# Recognizing a loop and helix on a bacterial DUF1330 protein

An arginine on a surface loop marks one side of this site on a bacterial DUF1330 domain-containing protein. It offers a partner a positive charge, hydrogen-bond donors and a long side chain to rest against. The binder is an antibody Fv, and residues are numbered sequentially along each chain. All structures and effects on binding described here come from computation, not from experiment.

Target sequence: MKGYWIAQSDVKDEAGHALYVKAAVEYLKRQGAKTLVVYRGRYEVVEGAPRSRQLVQEFPDYETALAAYHSEEYREIRKLRADTADVDLVIVEGVAPLL

Starting antibody: VH: EVQLVESGGGLIQPGGSLRLSCVVSGFIISRHGISWIRQAPGKGLEWVSVIVSNAIKKYADSVKGRFTISRDSSQNTLYLQMNSLRAEDTAVYYCARLDSGDTAWGQGTLVTVSS VL: DIQMTQSPSPLSASVGDRVTITCQASQDIYGALNWYQQKPGKAPKLLIHDATTLQAGVPSRFSGSGSGTDFTFTISSLQPEDIATYYCQQLQEVPFTFGGGTKVEIK

Folding the sequences together gives this model.
């Protein structure tokens, strides 16, 4: 079963956040992540008041997704976004693949 | 209302120095990335420098070592210190907040570097 | 740095024509692209952000499309007031680089 980072964000400092995204993308690739949803694509708000950017990253499993977030390297990378965006991030386990 | 107002442009000889100012209102300067962008007469837009909310600074290769970006949060003002000026630095200099969907530009200030 | 290649430059068209301007990025920028209009002596004005999203108050004759590396800006029916230079800009990576510009003139 795969692991997932599901994030919604509102970016306050585009240039500062771009520095975070570059570092984070390079790091997450090394952790085996694939980007399934890239913010800035088409979307529609159908209910509620979600943040304006959605991101979905897929990992080999839940434990890998969780370890990627809690690593010392990611803690340093996360500092780049501390003042650039408001972020809701959840880490979830997916379901078994269908045949 | 978001406004950015540049000042400090003028005529200077090659090798000289100028300091540009950009006074902002309608937002707190230290909470955003703020850029300097220039446009030589009859030419396109060229990114020059940015200072981001956590104070990291980046520069175009053409100005590294000669230009310094800074800000004074108490006066809500952005600066560009330009040293060792060259003729190719002649341009209108804009300060801008370049957030996706929420951009703001100043009116520009002209810097002319000529003997 | 991400290089932005914009074409055509310049462009002449008649009132009522469909005008198409393209930008190509040297690497994937997903949808991180702005389109600006600049009239002489003025700062650039944002028309479209995130490649396809029209700014409030911008006429619906303006539109943007594309993702990845290939982007298109369209004026569906050119008006006299649309005489300007148009720029694309990527916002994926610092430095936020610009295309070379497309000056649009009326024949």
């Amino acid at each position: 079963m795969k692991g997932y980072w599901i994030a919604q964000s509102d970016v306050k400092d585009e240039a500062g956040h771009a520095l975070y995204v570059k570092a984070a993308v390079e790091y997450l690739k090394r952790q085996g992540a694939k980007t399934l949803v890239v913010y800035r694509g088409r979307y529609e708000v159908v209910e509620g008041a979600p943040r304006s950017r959605q991101l979905v990253q897929e990992f080999p499993d839940y434990e890998t997704a969780l370890a990627a977030y809690h690593s010392e390297e990611y803690r340093e990378i996360r500092k780049l976004r501390a003042d650039t965006a408001d972020v809701d991030l959840v880490i979830v386990e997916g379901v078994a693949p269908l045949l | 209302e978001v406004q950015l107002v540049e000042s400090g442009g003028g005529l200077i000889q090659p090798g000289g120095s100028l300091r540009l100012s950009c006074v902002v209102s309608g937002f707190i300067i230290s909470r955003h990335g703020i850029s300097w962008i220039r446009q030589a007469p009859g030419k396109g837009l060229e990114w020059v420098s940015v200072i981001v909310s956590n104070a990291i600074k980046k520069y175009a290769d053409s100005v590294k070592g000669r230009f310094t970006i800074s800000r004074d949060s108490s006066q809500n003002t952005l600066y560009l210190q330009m040293n060792s000026l060259r003729a190719e630095d002649t341009a209108v200099y804009y300060c801008a907040r370049l957030d996706s969907g929420d951009t703001a530009w100043g009116q520009g200030t002209l810097v002319t570097v000529s003997s | 740095d991400i290089q932005m290649t914009q074409s055509p430059s310049p462009l002449s068209a008649s009132v009522g024509d469909r005008v198409t301007i393209t930008c190509q990025a040297s690497q994937d920028i997903y949808g991180a692209l702005n389109w600006y209009q600049q009239k002489p002596g003025k700062a650039p004005k944002l028309l479209i952000h995130d490649a396809t999203t029209l700014q409030a108050g911008v006429p619906s004759r303006f539109s943007g499309s594309g993702s990845g590396t290939d982007f298109t800006f369209t004026i569906s029916s050119l008006q006299p007031e649309d005489i300007a230079t148009y720029y694309c800009q990527q916002l994926q990576e610092v430095p936020f680089t610009f295309g070379g510009g497309t000056k649009v003139e009326i024949k």

In the starting model, that arginine, target R40, forms a salt bridge with light-chain D50. The rest of the site centers on a helix bearing target E14, A15, G16, A18, L19 and K22, which both antibody chains touch. The heavy chain also meets target K12 and D13, in the loop leading into the helix. Each mutant is compared with the parent sequence, meaning the best design up to that point.

## The helix face and the arginine loop

Heavy-chain S100K + light-chain F96Y is predicted to be strongly deleterious. In the parent sequence, heavy-chain S100 hydrogen-bonds through its backbone to target E14, and light-chain F96 rests on target E14, A15 and A18. The mutant cannot be placed reliably on the target, so its contacts are unknown. The longer lysine or the added hydroxyl may crowd the start of the helix.

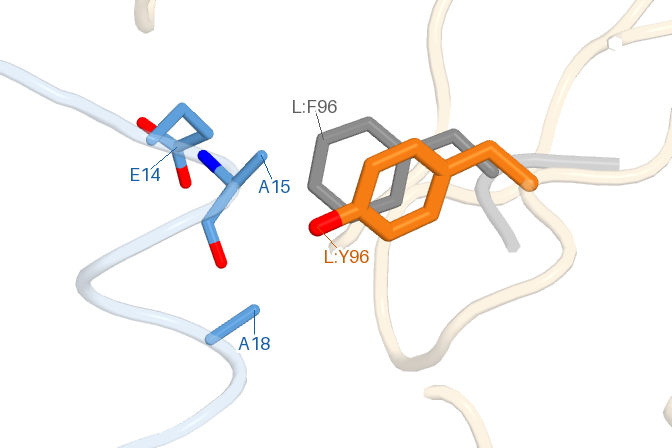
Light-chain F96Y is overlaid on the parent pose beside target E14, A15 and A18, with the old side chain gray, the new one orange and target residues blue. In every panel, a dashed line is a polar contact in that particular model; some don't hold up in repeat predictions, and the text doesn't count them.

The mutant carrying light-chain Y30V + A32E + D50Y is also predicted to be highly deleterious. Light-chain Y30 originally lies against target V38, while A32 and D50 of the same chain meet target R40. No dependable complex emerges. The new glutamate apparently cannot make up for losing the aromatic ring, the small alanine and the existing salt bridge together.

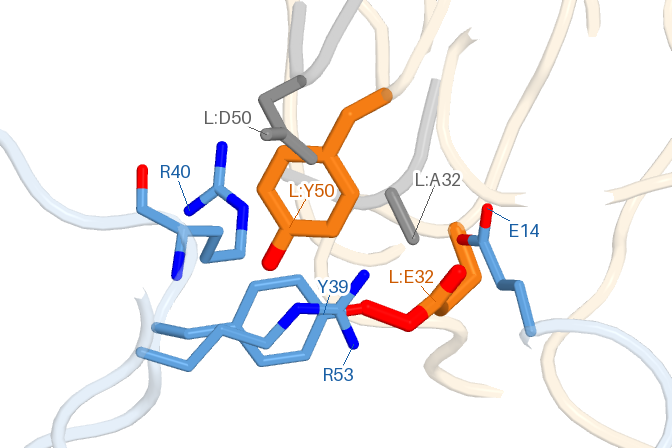
Light-chain A32E + D50Y is shown with target E14, Y39, R40 and R53.

A large deleterious effect is predicted for heavy-chain R31N + light-chain Q92N + light-chain F96I. The first two positions only graze the target, whereas light-chain F96 sits directly on the helix. Isoleucine may cover target A15 and A18 less well than a flat ring does, but the mutant's placement is too uncertain to confirm this.

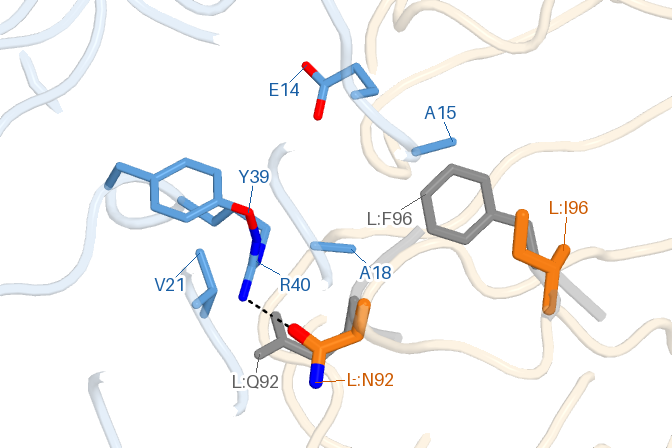
Light-chain F96I + Q92N appears with target E14, A15, A18, V21, Y39 and R40.

## The loop entering the helix

Heavy-chain G33K + N54E is predicted to be severely deleterious. The backbone of heavy-chain G33 normally hydrogen-bonds to target D13, and heavy-chain N54 brushes target K79 and L80. Although both new charges look complementary on paper, the model finds no convincing arrangement. Where a glycine backbone comes this close, there may be no room for lysine.

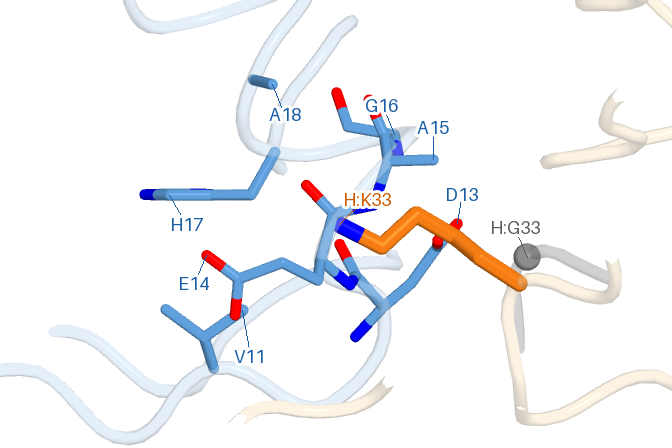
Heavy-chain G33K is superimposed on the parent pose near target D13, E14, A15 and G16.

For heavy-chain S53E + light-chain Q92G + light-chain F96Y, the prediction is again strongly deleterious. Heavy-chain S53 nestles against target D13, hydrogen-bonding through both backbone and side chain. Glutamate would exchange a small donor for an acid facing another acid. With no trustworthy mutant structure and two light-chain replacements alongside, that repulsion is only one possible cause.

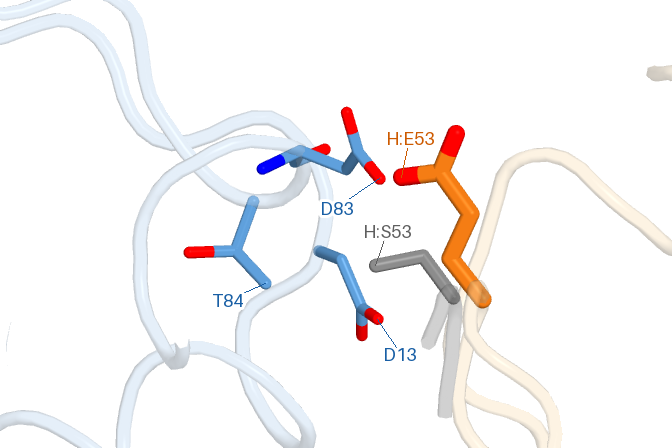
Heavy-chain S53E is drawn with target D13, D83 and T84.

Combining heavy-chain S53E + heavy-chain L98Y + light-chain Y30R is predicted to be highly deleterious. The binding mode becomes unclear. Besides putting the same acid next to target D13, the mutant removes the ring that covers target V38 and enlarges a residue just within reach of target E14. Any of these could contribute.

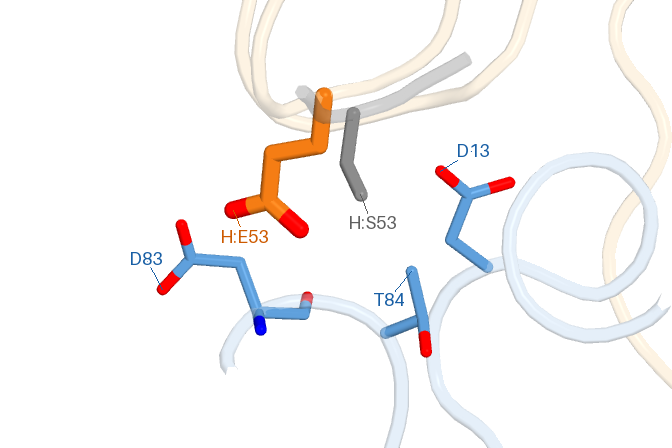
Target D13, D83 and T84 are shown around this mutant's heavy-chain S53E.

## Contacts at target R40 and the first helical turn

Light-chain G31D + A32S is predicted to be strongly deleterious. In the parent sequence, the glycine skims target R40 and the alanine lies against it; the mutant has no well-defined position. An acid near an arginine is evidently no guarantee of a gain, perhaps because the new polar groups must shed water without finding well-placed partners.

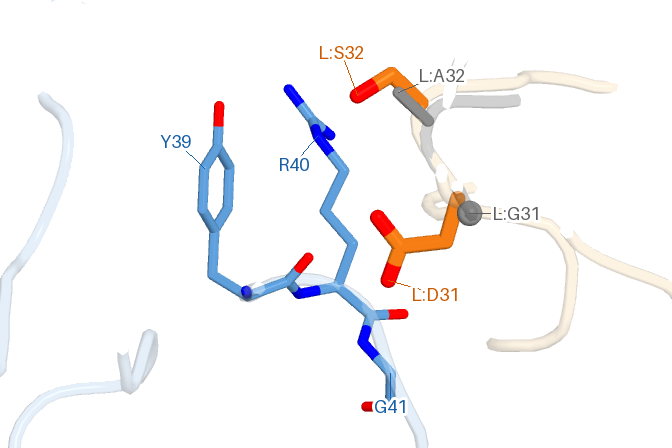
Light-chain G31D + A32S is laid over the parent pose next to target Y39, R40 and G41.

The predicted effect of heavy-chain H32Y + G33I + N54Y is severely deleterious. Heavy-chain H32 originally hydrogen-bonds to the backbone of target K12, next to the bond between heavy-chain G33 and target D13. All three replacements add bulk, which could push the heavy chain off this loop, although no reliable structure shows how.

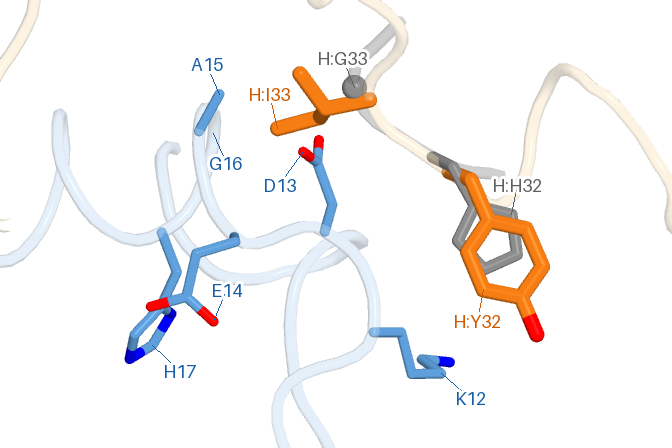
Heavy-chain H32Y + G33I is overlaid on the parent pose along target K12 through H17.

Heavy-chain V52H + L98T is likewise predicted to be highly deleterious. Heavy-chain V52 fits against target A15, G16 and L19, while heavy-chain L98 has only a glancing contact with target E14. The new contacts cannot be assigned, but a larger, polar histidine seems a poor match for that nonpolar patch.

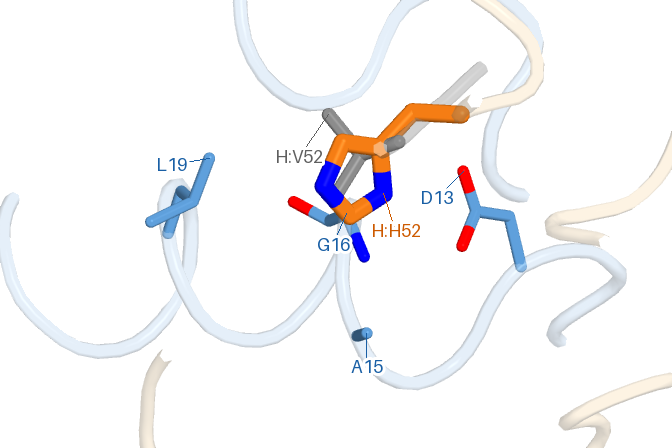
Heavy-chain V52H is shown beside target D13, A15, G16 and L19.

## The rim and the helix flanks

Heavy-chain R31K + heavy-chain N54Q + light-chain Q92K is predicted to be beneficial. Both new lysines remain at the fringe of the interface. Heavy-chain Q54, however, rests on target G16 and hydrogen-bonds to the backbones of target G16 and L80, where asparagine had only brushed target K79 and L80. The extra methylene plausibly brings the amide within reach, though its effect is not isolated. This mutant becomes the parent sequence.

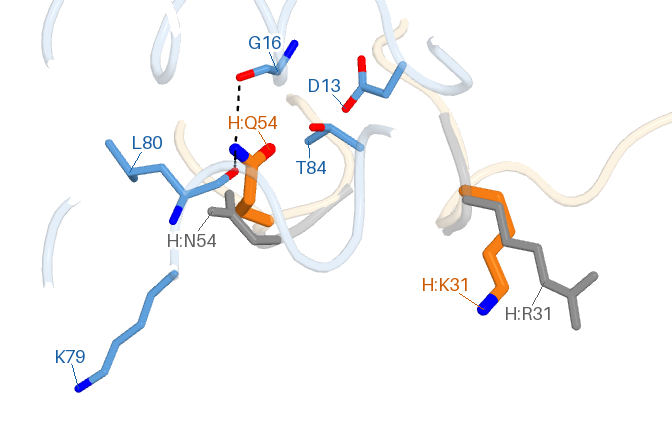
Heavy-chain R31K + N54Q appears with target D13, G16, K79, L80 and T84.

Against this parent sequence, heavy-chain D99G + light-chain A32N + light-chain E93Q is predicted to be strongly deleterious. Despite their like charges, heavy-chain D99 lies against target E14 and hydrogen-bonds to its backbone. Glycine removes that side chain, glutamine gives up the salt bridge to target K22, and asparagine adds bulk beside target R40. Without a credible complex, these possible costs cannot be separated.

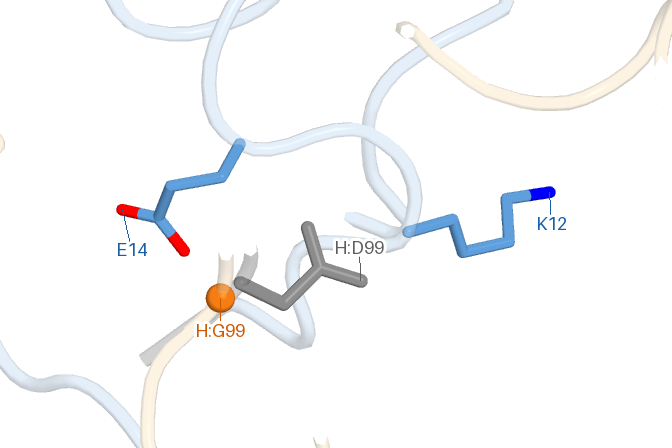
Heavy-chain D99G is superimposed on the parent pose by target K12 and E14.

A severely deleterious result is predicted for heavy-chain S53A + heavy-chain I56V + light-chain E93K. Alanine lacks the hydroxyl that bonds to target D13, valine shortens a side chain touching target L19, and lysine sets a positive charge opposite target K22. The mutant's orientation is unresolved, and the damage may be spread along the helix.

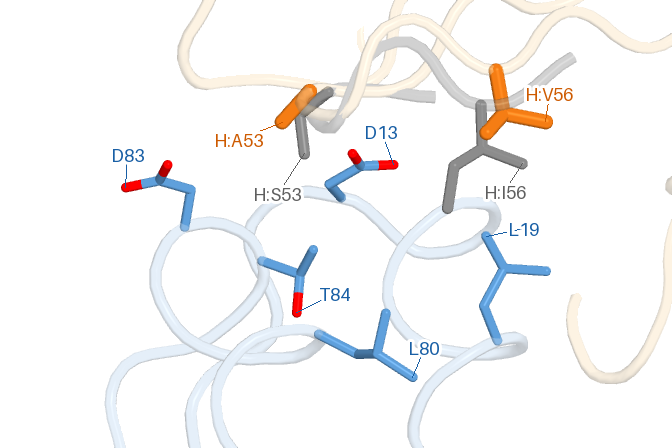
Heavy-chain S53A + I56V is drawn with target D13, L19, L80, D83 and T84.

Heavy-chain V52M + light-chain L91R is predicted to be highly deleterious. Methionine is nonpolar like valine but may be too long for the space over target A15 and G16. The backbone of light-chain L91 hydrogen-bonds to target R40, so an arginine there could bring like charges together. No firm structure distinguishes these explanations.

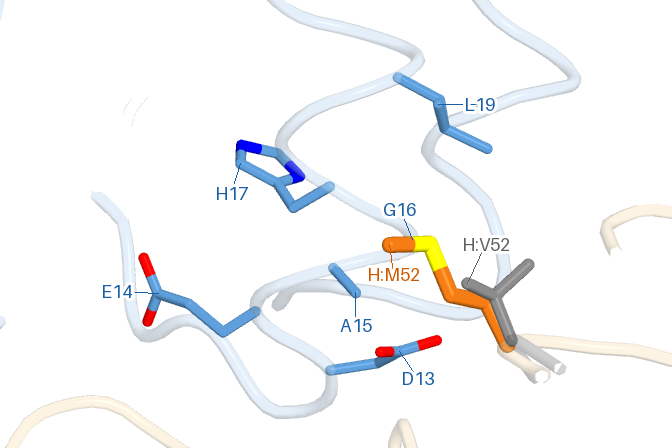
Heavy-chain V52M is laid over the parent pose near target A15, G16, L19 and their neighbors.

## The loop backbones at target K12 and R40

For heavy-chain H32G + heavy-chain D99S + light-chain G31P, the prediction is strongly deleterious. The heavy-chain replacements remove or shorten side chains that bond to the backbones of target K12 and E14, while proline constrains the light-chain loop beside target R40. Lost reach or altered loop shape could explain why the mutant settles into no clear position.

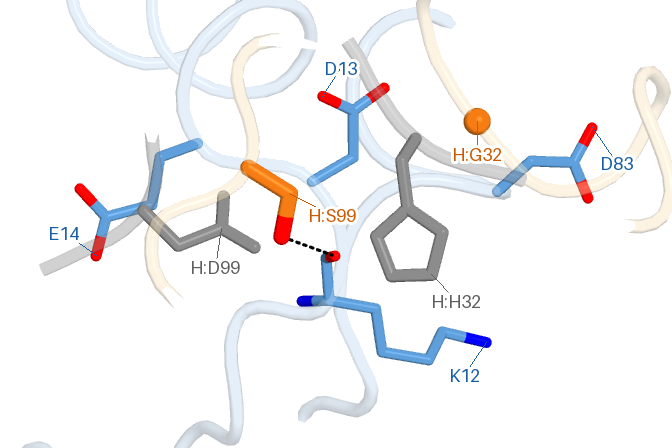
Heavy-chain H32G + D99S is shown with target K12, D13, E14 and D83.

For heavy-chain H32K + light-chain G31N, the prediction is beneficial. The lysine keeps the bond to the backbone of target K12. Where glycine hardly reached target R40, light-chain N31 now lies against it and hydrogen-bonds to its backbone and side chain, and light-chain Y30 also closes in on it.

Meanwhile, heavy-chain Q54 trades its contacts with target G16 and L80 for one with target D83. Fuller enclosure of the arginine is a likely source of the gain, although neither replacement is tested alone. Both pass into the parent sequence.

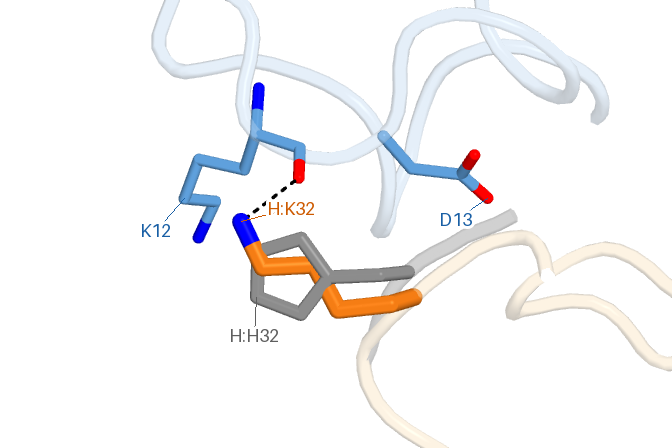
Heavy-chain H32K appears beside target K12 and D13.

## The helix from target E14 to L19

Heavy-chain A55G + K58L + L98I is predicted to be beneficial. Heavy-chain L58 touches target L19 as the lysine did, but without bringing a charge to a hydrophobic contact. Heavy-chain G55 makes no lasting contact, and I98 of that chain still only grazes target E14. Heavy-chain Q54 leaves target D83 and regains its bonds to target G16 and L80. A better nonpolar match or a subtle loop adjustment could be responsible, and all three replacements are carried forward.

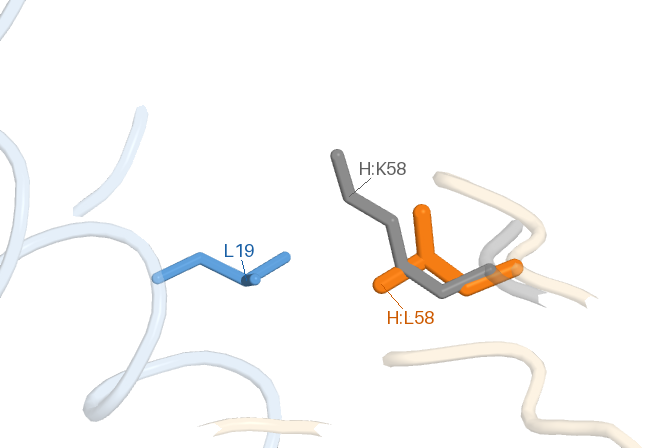
Heavy-chain K58L is shown with target L19.

Heavy-chain V52T + heavy-chain D99E + light-chain A51T is predicted to be roughly neutral. Heavy-chain T52, shaped much like valine, keeps target A15 and G16 but loses target L19. Heavy-chain E99 preserves the bond to the backbone of target E14 and remains near the negative charges of target D13 and E14. Light-chain T51, like alanine, has no consistent partner. Heavy-chain Q54 shifts from target G16 and L80 to the backbone of target A82. These changes may be minor or may cancel, and the parent sequence is retained.

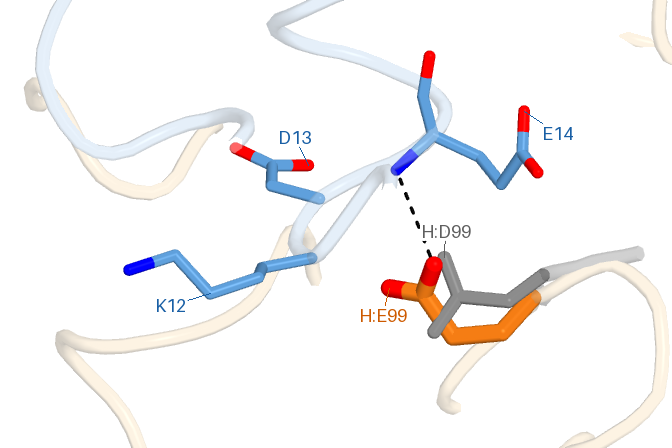
Heavy-chain D99E is drawn with target K12, D13 and E14.

## The whole interface

The best design carries heavy-chain R31K + H32K + N54Q + A55G + K58L + L98I and light-chain G31N + Q92K. Relative to the starting antibody, this combination is predicted to be strongly beneficial, and its interface is modelled with confidence.

Final antibody: VH: EVQLVESGGGLIQPGGSLRLSCVVSGFIISKKGISWIRQAPGKGLEWVSVIVSQGIKLYADSVKGRFTISRDSSQNTLYLQMNSLRAEDTAVYYCARIDSGDTAWGQGTLVTVSS VL: DIQMTQSPSPLSASVGDRVTITCQASQDIYNALNWYQQKPGKAPKLLIHDATTLQAGVPSRFSGSGSGTDFTFTISSLQPEDIATYYCQQLKEVPFTFGGGTKVEIK

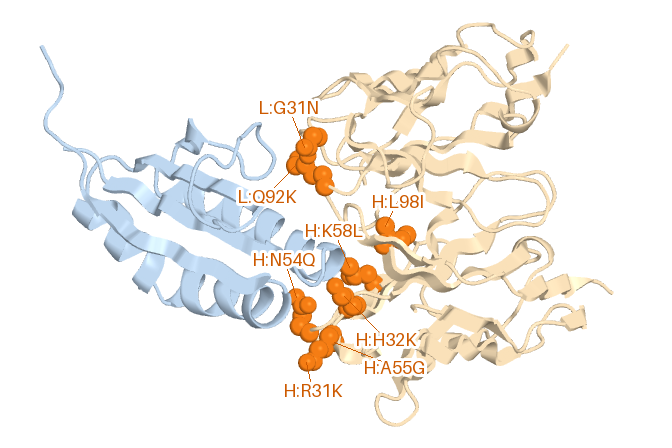
The final complex has the target in pale blue and the antibody in pale orange, with side chains that differ from the start as orange spheres.

Because every mutant combines replacements, preferences at single positions are inferences. Around target R40, the predictions favor an enclosure of light-chain residues: an aromatic ring at 30, a neutral amide at 31, a small alanine at 32 and an acid at 50. Extra acids at light-chain 31 or 32 appear only in mutants predicted to be deleterious.

At target K12, D13 and E14, they favor closely fitted heavy-chain hydrogen bonds: a long donor such as lysine at 32, glycine at 33, serine at 53, and aspartate or glutamate at 99 despite the nearby negative charge. Glutamine at heavy-chain 54 can reach the target backbone at the rim, although its partners vary.

Over target A15, G16, A18 and L19, they favor a largely nonpolar cover: a compact, branched residue at heavy-chain 52, aliphatic residues at heavy-chain 56 and 58 and light-chain 94, and phenylalanine at light-chain 96. An acid at light-chain 93 pairs with target K22. The predictions argue against added bulk at heavy-chain 33 or 52, an acid at heavy-chain 53, a shortened side chain at heavy-chain 99, and positive charge at light-chain 91 or 93.